# Side-chain recognition between a minibinder and YabP

The target is sporulation protein YabP from Clostridiales Family XVII. Incertae Sedis.

Target sequence: MAEDKRPHQLRLVSRQLLEIDGVTHVDSFDDDTIVLATEMGTLAIHGHNLRIQHLDLEHGTFQAAGEFNGLDYSQRRQGKPRTGWQRLLR

Starting binder: PSPAAAFLARFNELRRRRRPDDIEDAKFYFRQFVDILENAPSEEQKERDLAQLLKEFEELVERRRRERQ

Folding the sequences together gives this model.
């Protein structure tokens, strides 16, 4: 009720469940890597057997399960999200 | 289960099969899934579009299965 905006946050539980807020777009996805656009930049998620369990871009929420090995934020300038889709389709 | 949750479950299942055709089909439908989530003008329209996408996705998967038999 008193909450206004949610900043970009992430929660990683037991390296097996990842919950992320502030997601604006999914740039790419495969079993070992997920790349998301977030309010704080592009986030690359590395692991094994990654499965998307929840995605709601209206509220900016994302959940995935698997084995998580790392998380990297890109320092590249935020560009058009559509470029990531072209790579996903190839 | 919601159409979004059902779609994601089917998407994850299809990709685990690791067939090139199934991977391409999964990518195609995932793009449309994300487009609906980004662009639907209302919750009601989103639910209708996701339900239709799921129906089309499941029909394609079943057709592929029959073609391989």
């Amino acid at each position: 009720m008193a909450e206004d905006k949610r900043p970009h946050q992430l929660r990683l539980v037991s390296r097996q469940l990842l919950e992320i807020d502030g997601v604006t777009h999914v740039d790419s996805f495969d079993d070992d890597t997920i790349v998301l656009a977030t309010e704080m930049g592009t986030l690359a998620i590395h692991g094994h057997n990654l499965r998307i369990q929840h995605l709601d871009l209206e509220h900016g929420t994302f959940q995935a399960a698997g084995e998580f090995n790392g998380l990297d934020y890109s320092q590249r300038r935020q560009g058009k999200p559509r470029t990531g889709w072209q790579r996903l389709l190839r | 289960p919601s159409p979004a949750a059902a779609f994601l479950a089917r998407f994850n299942e299809l990709r685990r099969r690791r067939r090139p055709d199934d991977i391409e089909d999964a990518k195609f439908y995932f793009r449309q899934f994300v487009d609906i989530l980004e662009n639907a003008p209302s919750e009601e329209q989103k639910e209708r579009d996701l339900a239709q996408l799921l129906k089309e996705f499941e029909e394609l998967v079943e057709r592929r299965r029959r073609e391989r038999q």

Every structure and effect reported here rests on a computed prediction of the interface, not on measurement.

## The hydrophobic surface around target F29 and I52

In round 1, F11V with F30Y makes for a worse predicted binder. In the starting design, the template for mutation, binder F11 rests against target F29, and binder F30 against target V26, I52, W85 and L88. One ring is removed and the other gains a hydroxyl; either could explain why the variant cannot be placed reliably.

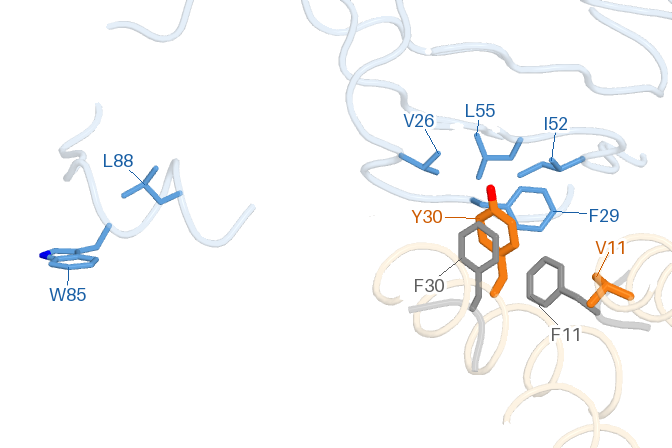
F11V and F30Y near target F29, V26 and I52, with old side chains gray, new ones orange and target residues blue. The close-ups each come from a single predicted structure, whose polar contacts are dashed; the text follows the consensus of the predictions, so the two can differ.

In round 2, the combination of L8F, R16Q and F30M appears detrimental to predicted binding. Binder L8 lies against target I52 and H54, while binder R16 only grazes target N49. Reshaping two hydrophobic contacts may spoil the fit, though the new arrangement is uncertain.

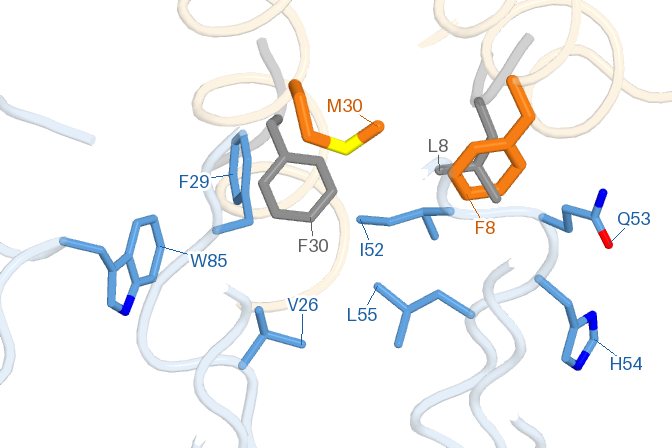
L8F and F30M near target V26, I52 and H54.

Judged against the template, L8N and F11V in round 3 confer diminished predicted binding, with no dependable pose. A polar amide beside target I52 and a smaller side chain beside target F29 would plausibly bury less hydrophobic surface.

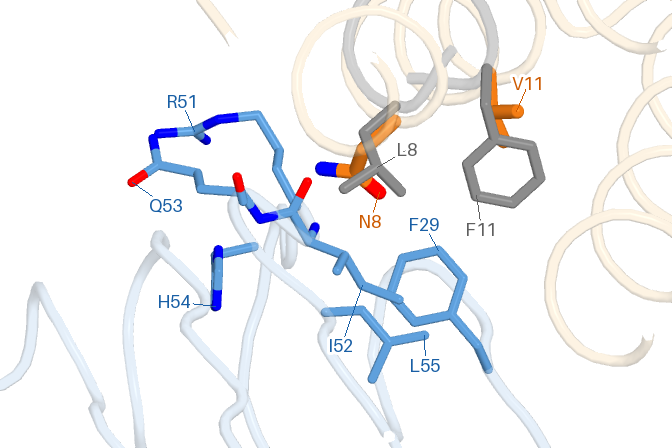
L8N and F11V overlaid on the template's pose, near target F29, I52 and H54.

## Target W85 and the flanking acids

Round 4 pairs R31L with K46D and makes for a worse modelled binder. Binder R31 ordinarily leans on target W85 and L89, and binder K46 forms a salt bridge with target E58. Aspartate could turn that attraction into repulsion, but no trustworthy structure confirms this.

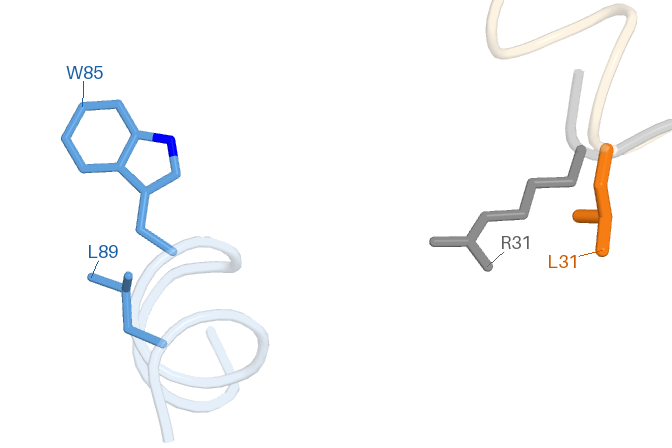
R31L beside target W85 and L89.

K27G with F30W, in round 5, appears harmful to predicted binding and leaves the pose unsettled. Binder K27 has no steady partner, but glycine may loosen its helix, and tryptophan may fit poorly where phenylalanine meets target V26 and I52.

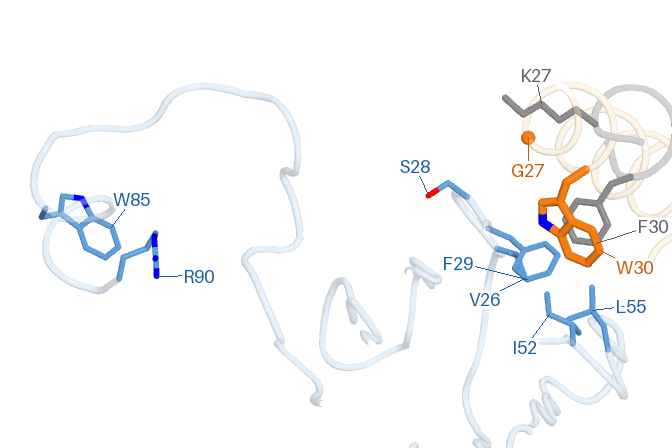
F30W and K27G near target V26, F29, I52 and W85.

Relative to the template, R15S and F30R in round 6 weaken predicted binding. Serine is unlikely to replace binder R15's packing on target F29 or its salt bridge to target D31, and arginine at binder position 30 brings charge into hydrophobic surroundings. No convincing complex emerges.

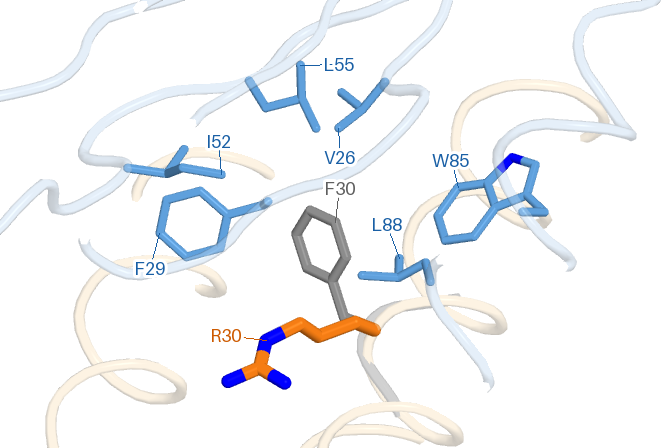
F30R overlaid on the template's pose, near target V26, I52, W85 and L88.

## Helix 1 against target F29, D30 and D31

In round 7, A9D, R15Q and Y29F make for an essentially unchanged predicted binder, so the starting design remains the template. Binder positions 9 and 29 have no steady contacts before or after. Binder Q15 loses the bridge to target D31 and merely brushes target F29, suggesting that this arginine is dispensable.

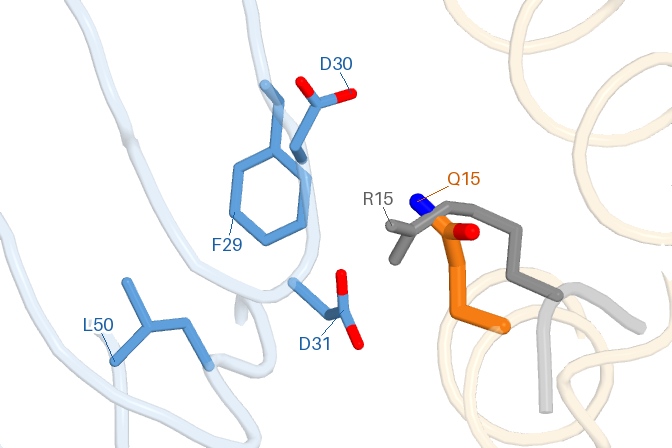
R15Q beside target F29, D30 and D31.

Round 8 combines F11T, R15I and I23V, which appear greatly beneficial to predicted binding and enter the template. Binder T11 keeps the contact with target F29, while binder I15 trades the salt bridge for packing across target F29, D30 and D31. Binder F30 now reaches target F29 too, and binder position 23 still has no steady partner. Compact, branched side chains may let the helices settle around the target's ring, though no single mutation can be credited.

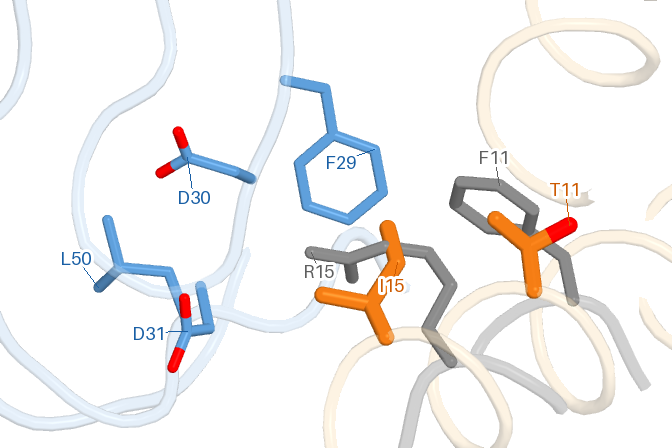
R15I and F11T beside target F29, D30 and D31.

## The target segment from R51 to L57

Against the new template, F30I and F33R in round 9 confer sharply diminished predicted binding, without a credible pose. Binder F30 spans target V26, F29 and I52, whereas binder F33 now only skims target L55. Isoleucine may not cover the same surface, and arginine adds charge beside a leucine.

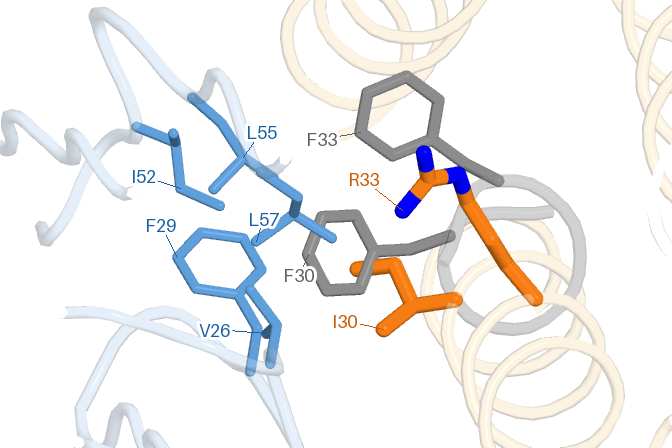
F30I and F33R near target V26, F29, I52 and L55.

In round 10, N12F, R18K and F30Y make for a far worse predicted binder of uncertain placement. Binder N12 lies against target R51 and hydrogen-bonds to the backbone of target I52, a bond that a phenyl ring cannot make. Tyrosine again adds polarity to a hydrophobic contact, while lysine retains the charge facing target D31.

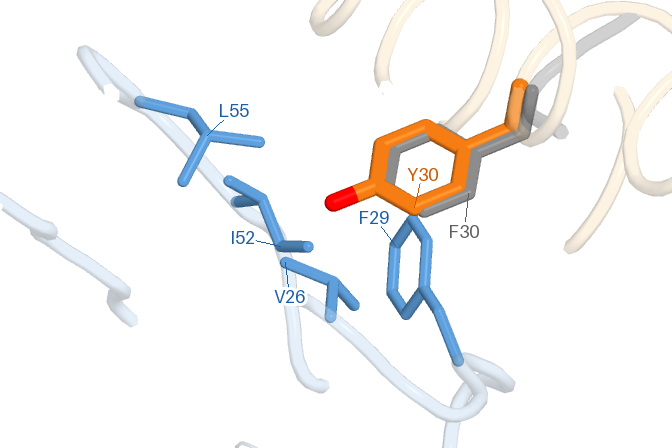
F30Y overlaid on the template's pose, near target V26, F29 and I52.

L8A with L37W, in round 11, appears severely detrimental to modelled binding. Alanine would withdraw from target I52 and H54, and tryptophan might crowd target L55 and L57, the partners of binder L37. Without a reliable pose, both explanations remain inferences.

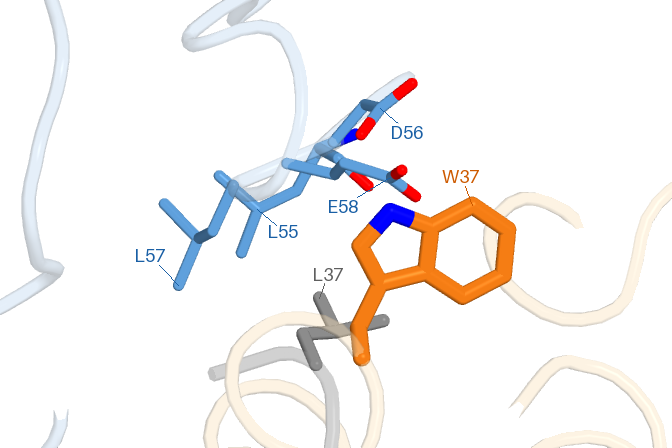
L37W overlaid on the template's pose, near target L55 and L57.

## The acidic loops at target D31 and E58

Compared with the template, R16Q, R18L and K27R in round 12 greatly reduce predicted binding and leave the complex unresolved. Binder R16 lightly touches target N49, as binder K27 does target F29 and D30. The likelier loss is binder R18's salt bridge to target D31, which leucine cannot form.

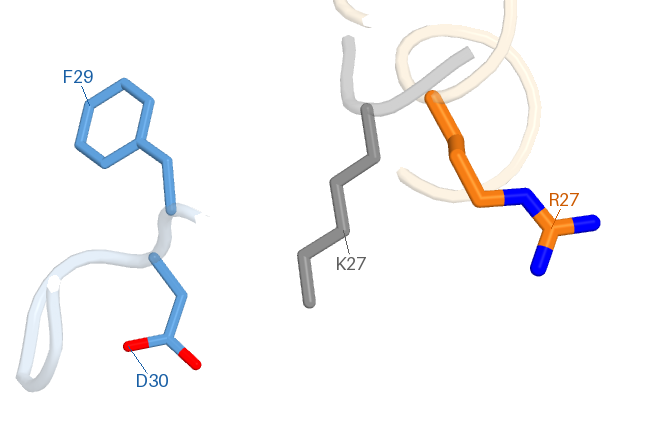
K27R overlaid on the template's pose, beside target F29 and D30.

In round 13, R18K and K46R make for a better predicted binder, and both are carried forward. Binder position 18 still bridges to target D31, and position 46 to target E58. The unchanged partners do not explain the gain, though side-chain reach and geometry may matter.

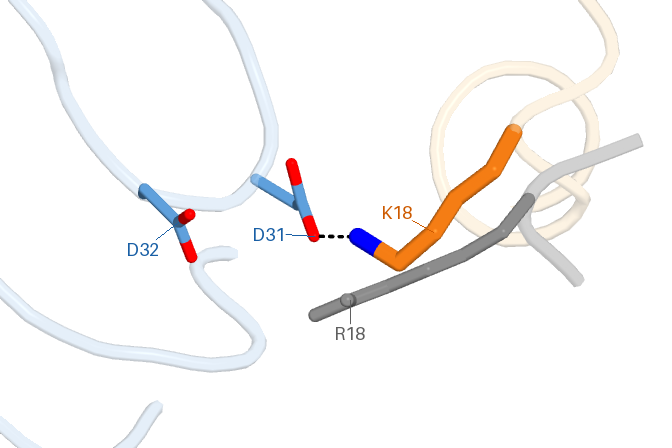
R18K beside target D31 and D32.

Round 14 brings K18R, V34L and R46A, which together appear very damaging to predicted binding. Alanine forfeits the bridge to target E58, leucine enlarges a side chain resting on target H25, and arginine returns opposite target D31. The pose is uncertain, and the three effects cannot be separated.

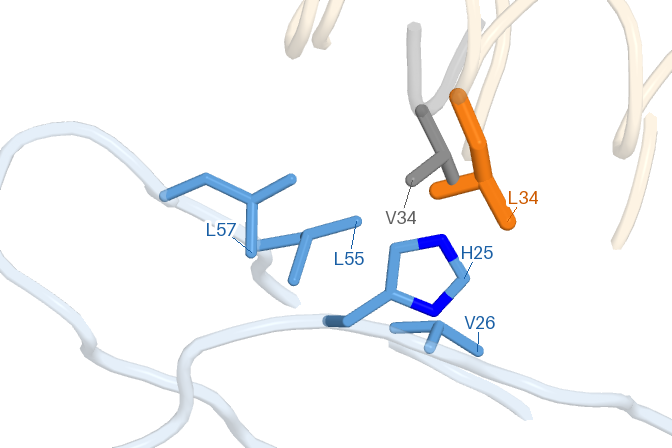
V34L near target H25, V26, L55 and L57.

## The rim at target H25, N49 and D31

Judged against the template, Q32K and E38K in round 15 confer improved predicted binding and are kept. Binder E38 touches and hydrogen-bonds to target H25; K38 gives up the bond but lies along both target H25 and L57. Lysine's longer hydrocarbon stretch may suit this surface. Binder position 32 has no steady contact in either form, yet could contribute indirectly.

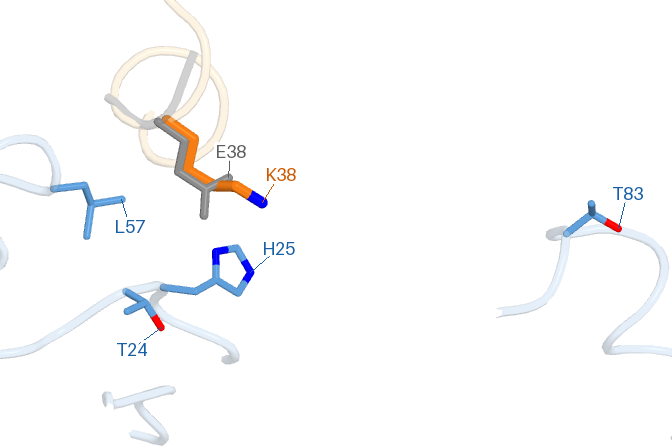
E38K beside target H25 and L57.

In round 16, R16A and L50V make for about the same predicted binder and are not adopted. Binder position 16 loses its glancing contact with target N49, which seems to matter little, and binder position 50 has no steady partner either way.

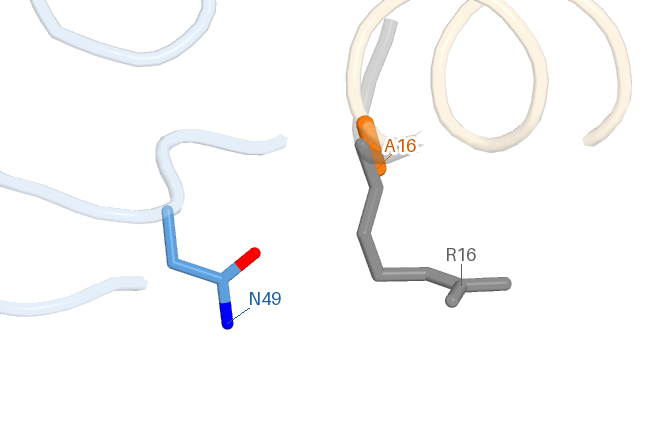
R16A beside target N49.

A9E with K18R, in round 17, appears strongly detrimental to predicted binding, so the template stands. Binder R18 preserves the bridge to target D31, and binder position 9 still lacks a steady contact. The contacts do not account for so large a loss.

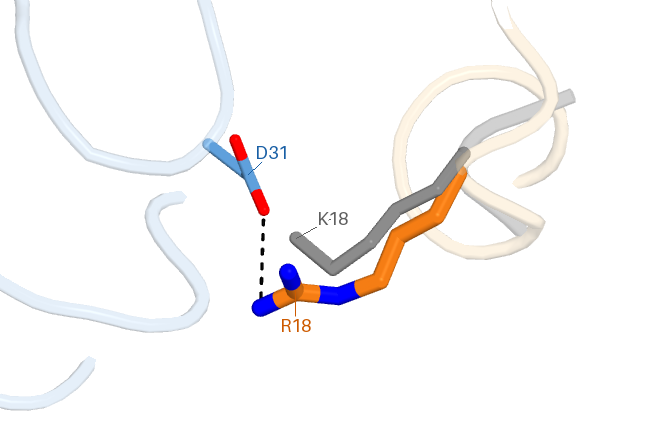
K18R beside target D31.

## The whole interface

The best design comes from round 15 and carries F11T, R15I, R18K, I23V, Q32K, E38K and K46R. It is predicted to bind far better than the starting design, with a confidently modelled interface.

Final binder: PSPAAAFLARTNELIRRKRPDDVEDAKFYFRKFVDILKNAPSEEQRERDLAQLLKEFEELVERRRRERQ

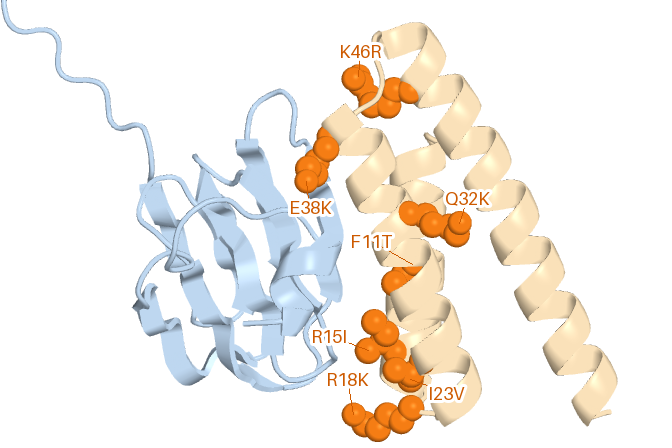
The final complex, with the target pale blue, the binder pale orange and side chains that differ from the start as orange spheres.

The predictions favor a hydrophobic center: binder F30 on target V26, F29 and I52, binder L8 on target I52 and H54, and binder L37 on target L55 and L57. They favor compact binder T11 and I15 around target F29, and retain the amide of binder N12 for its backbone hydrogen bond. Binder V34 and K38 cover target H25. At the edges, positive side chains suit the acidic loops, with binder K18, K27 and R46 pairing with target D31, D30 and E58, respectively.

The predictions disfavor every variant that replaces binder F30, L8, N12 or L37, enlarges V34, or removes the positive charge at position 18 or 46, and they lean toward lysine over arginine at 18. Because each mutation is tested alongside others, these preferences describe combinations more securely than single residues.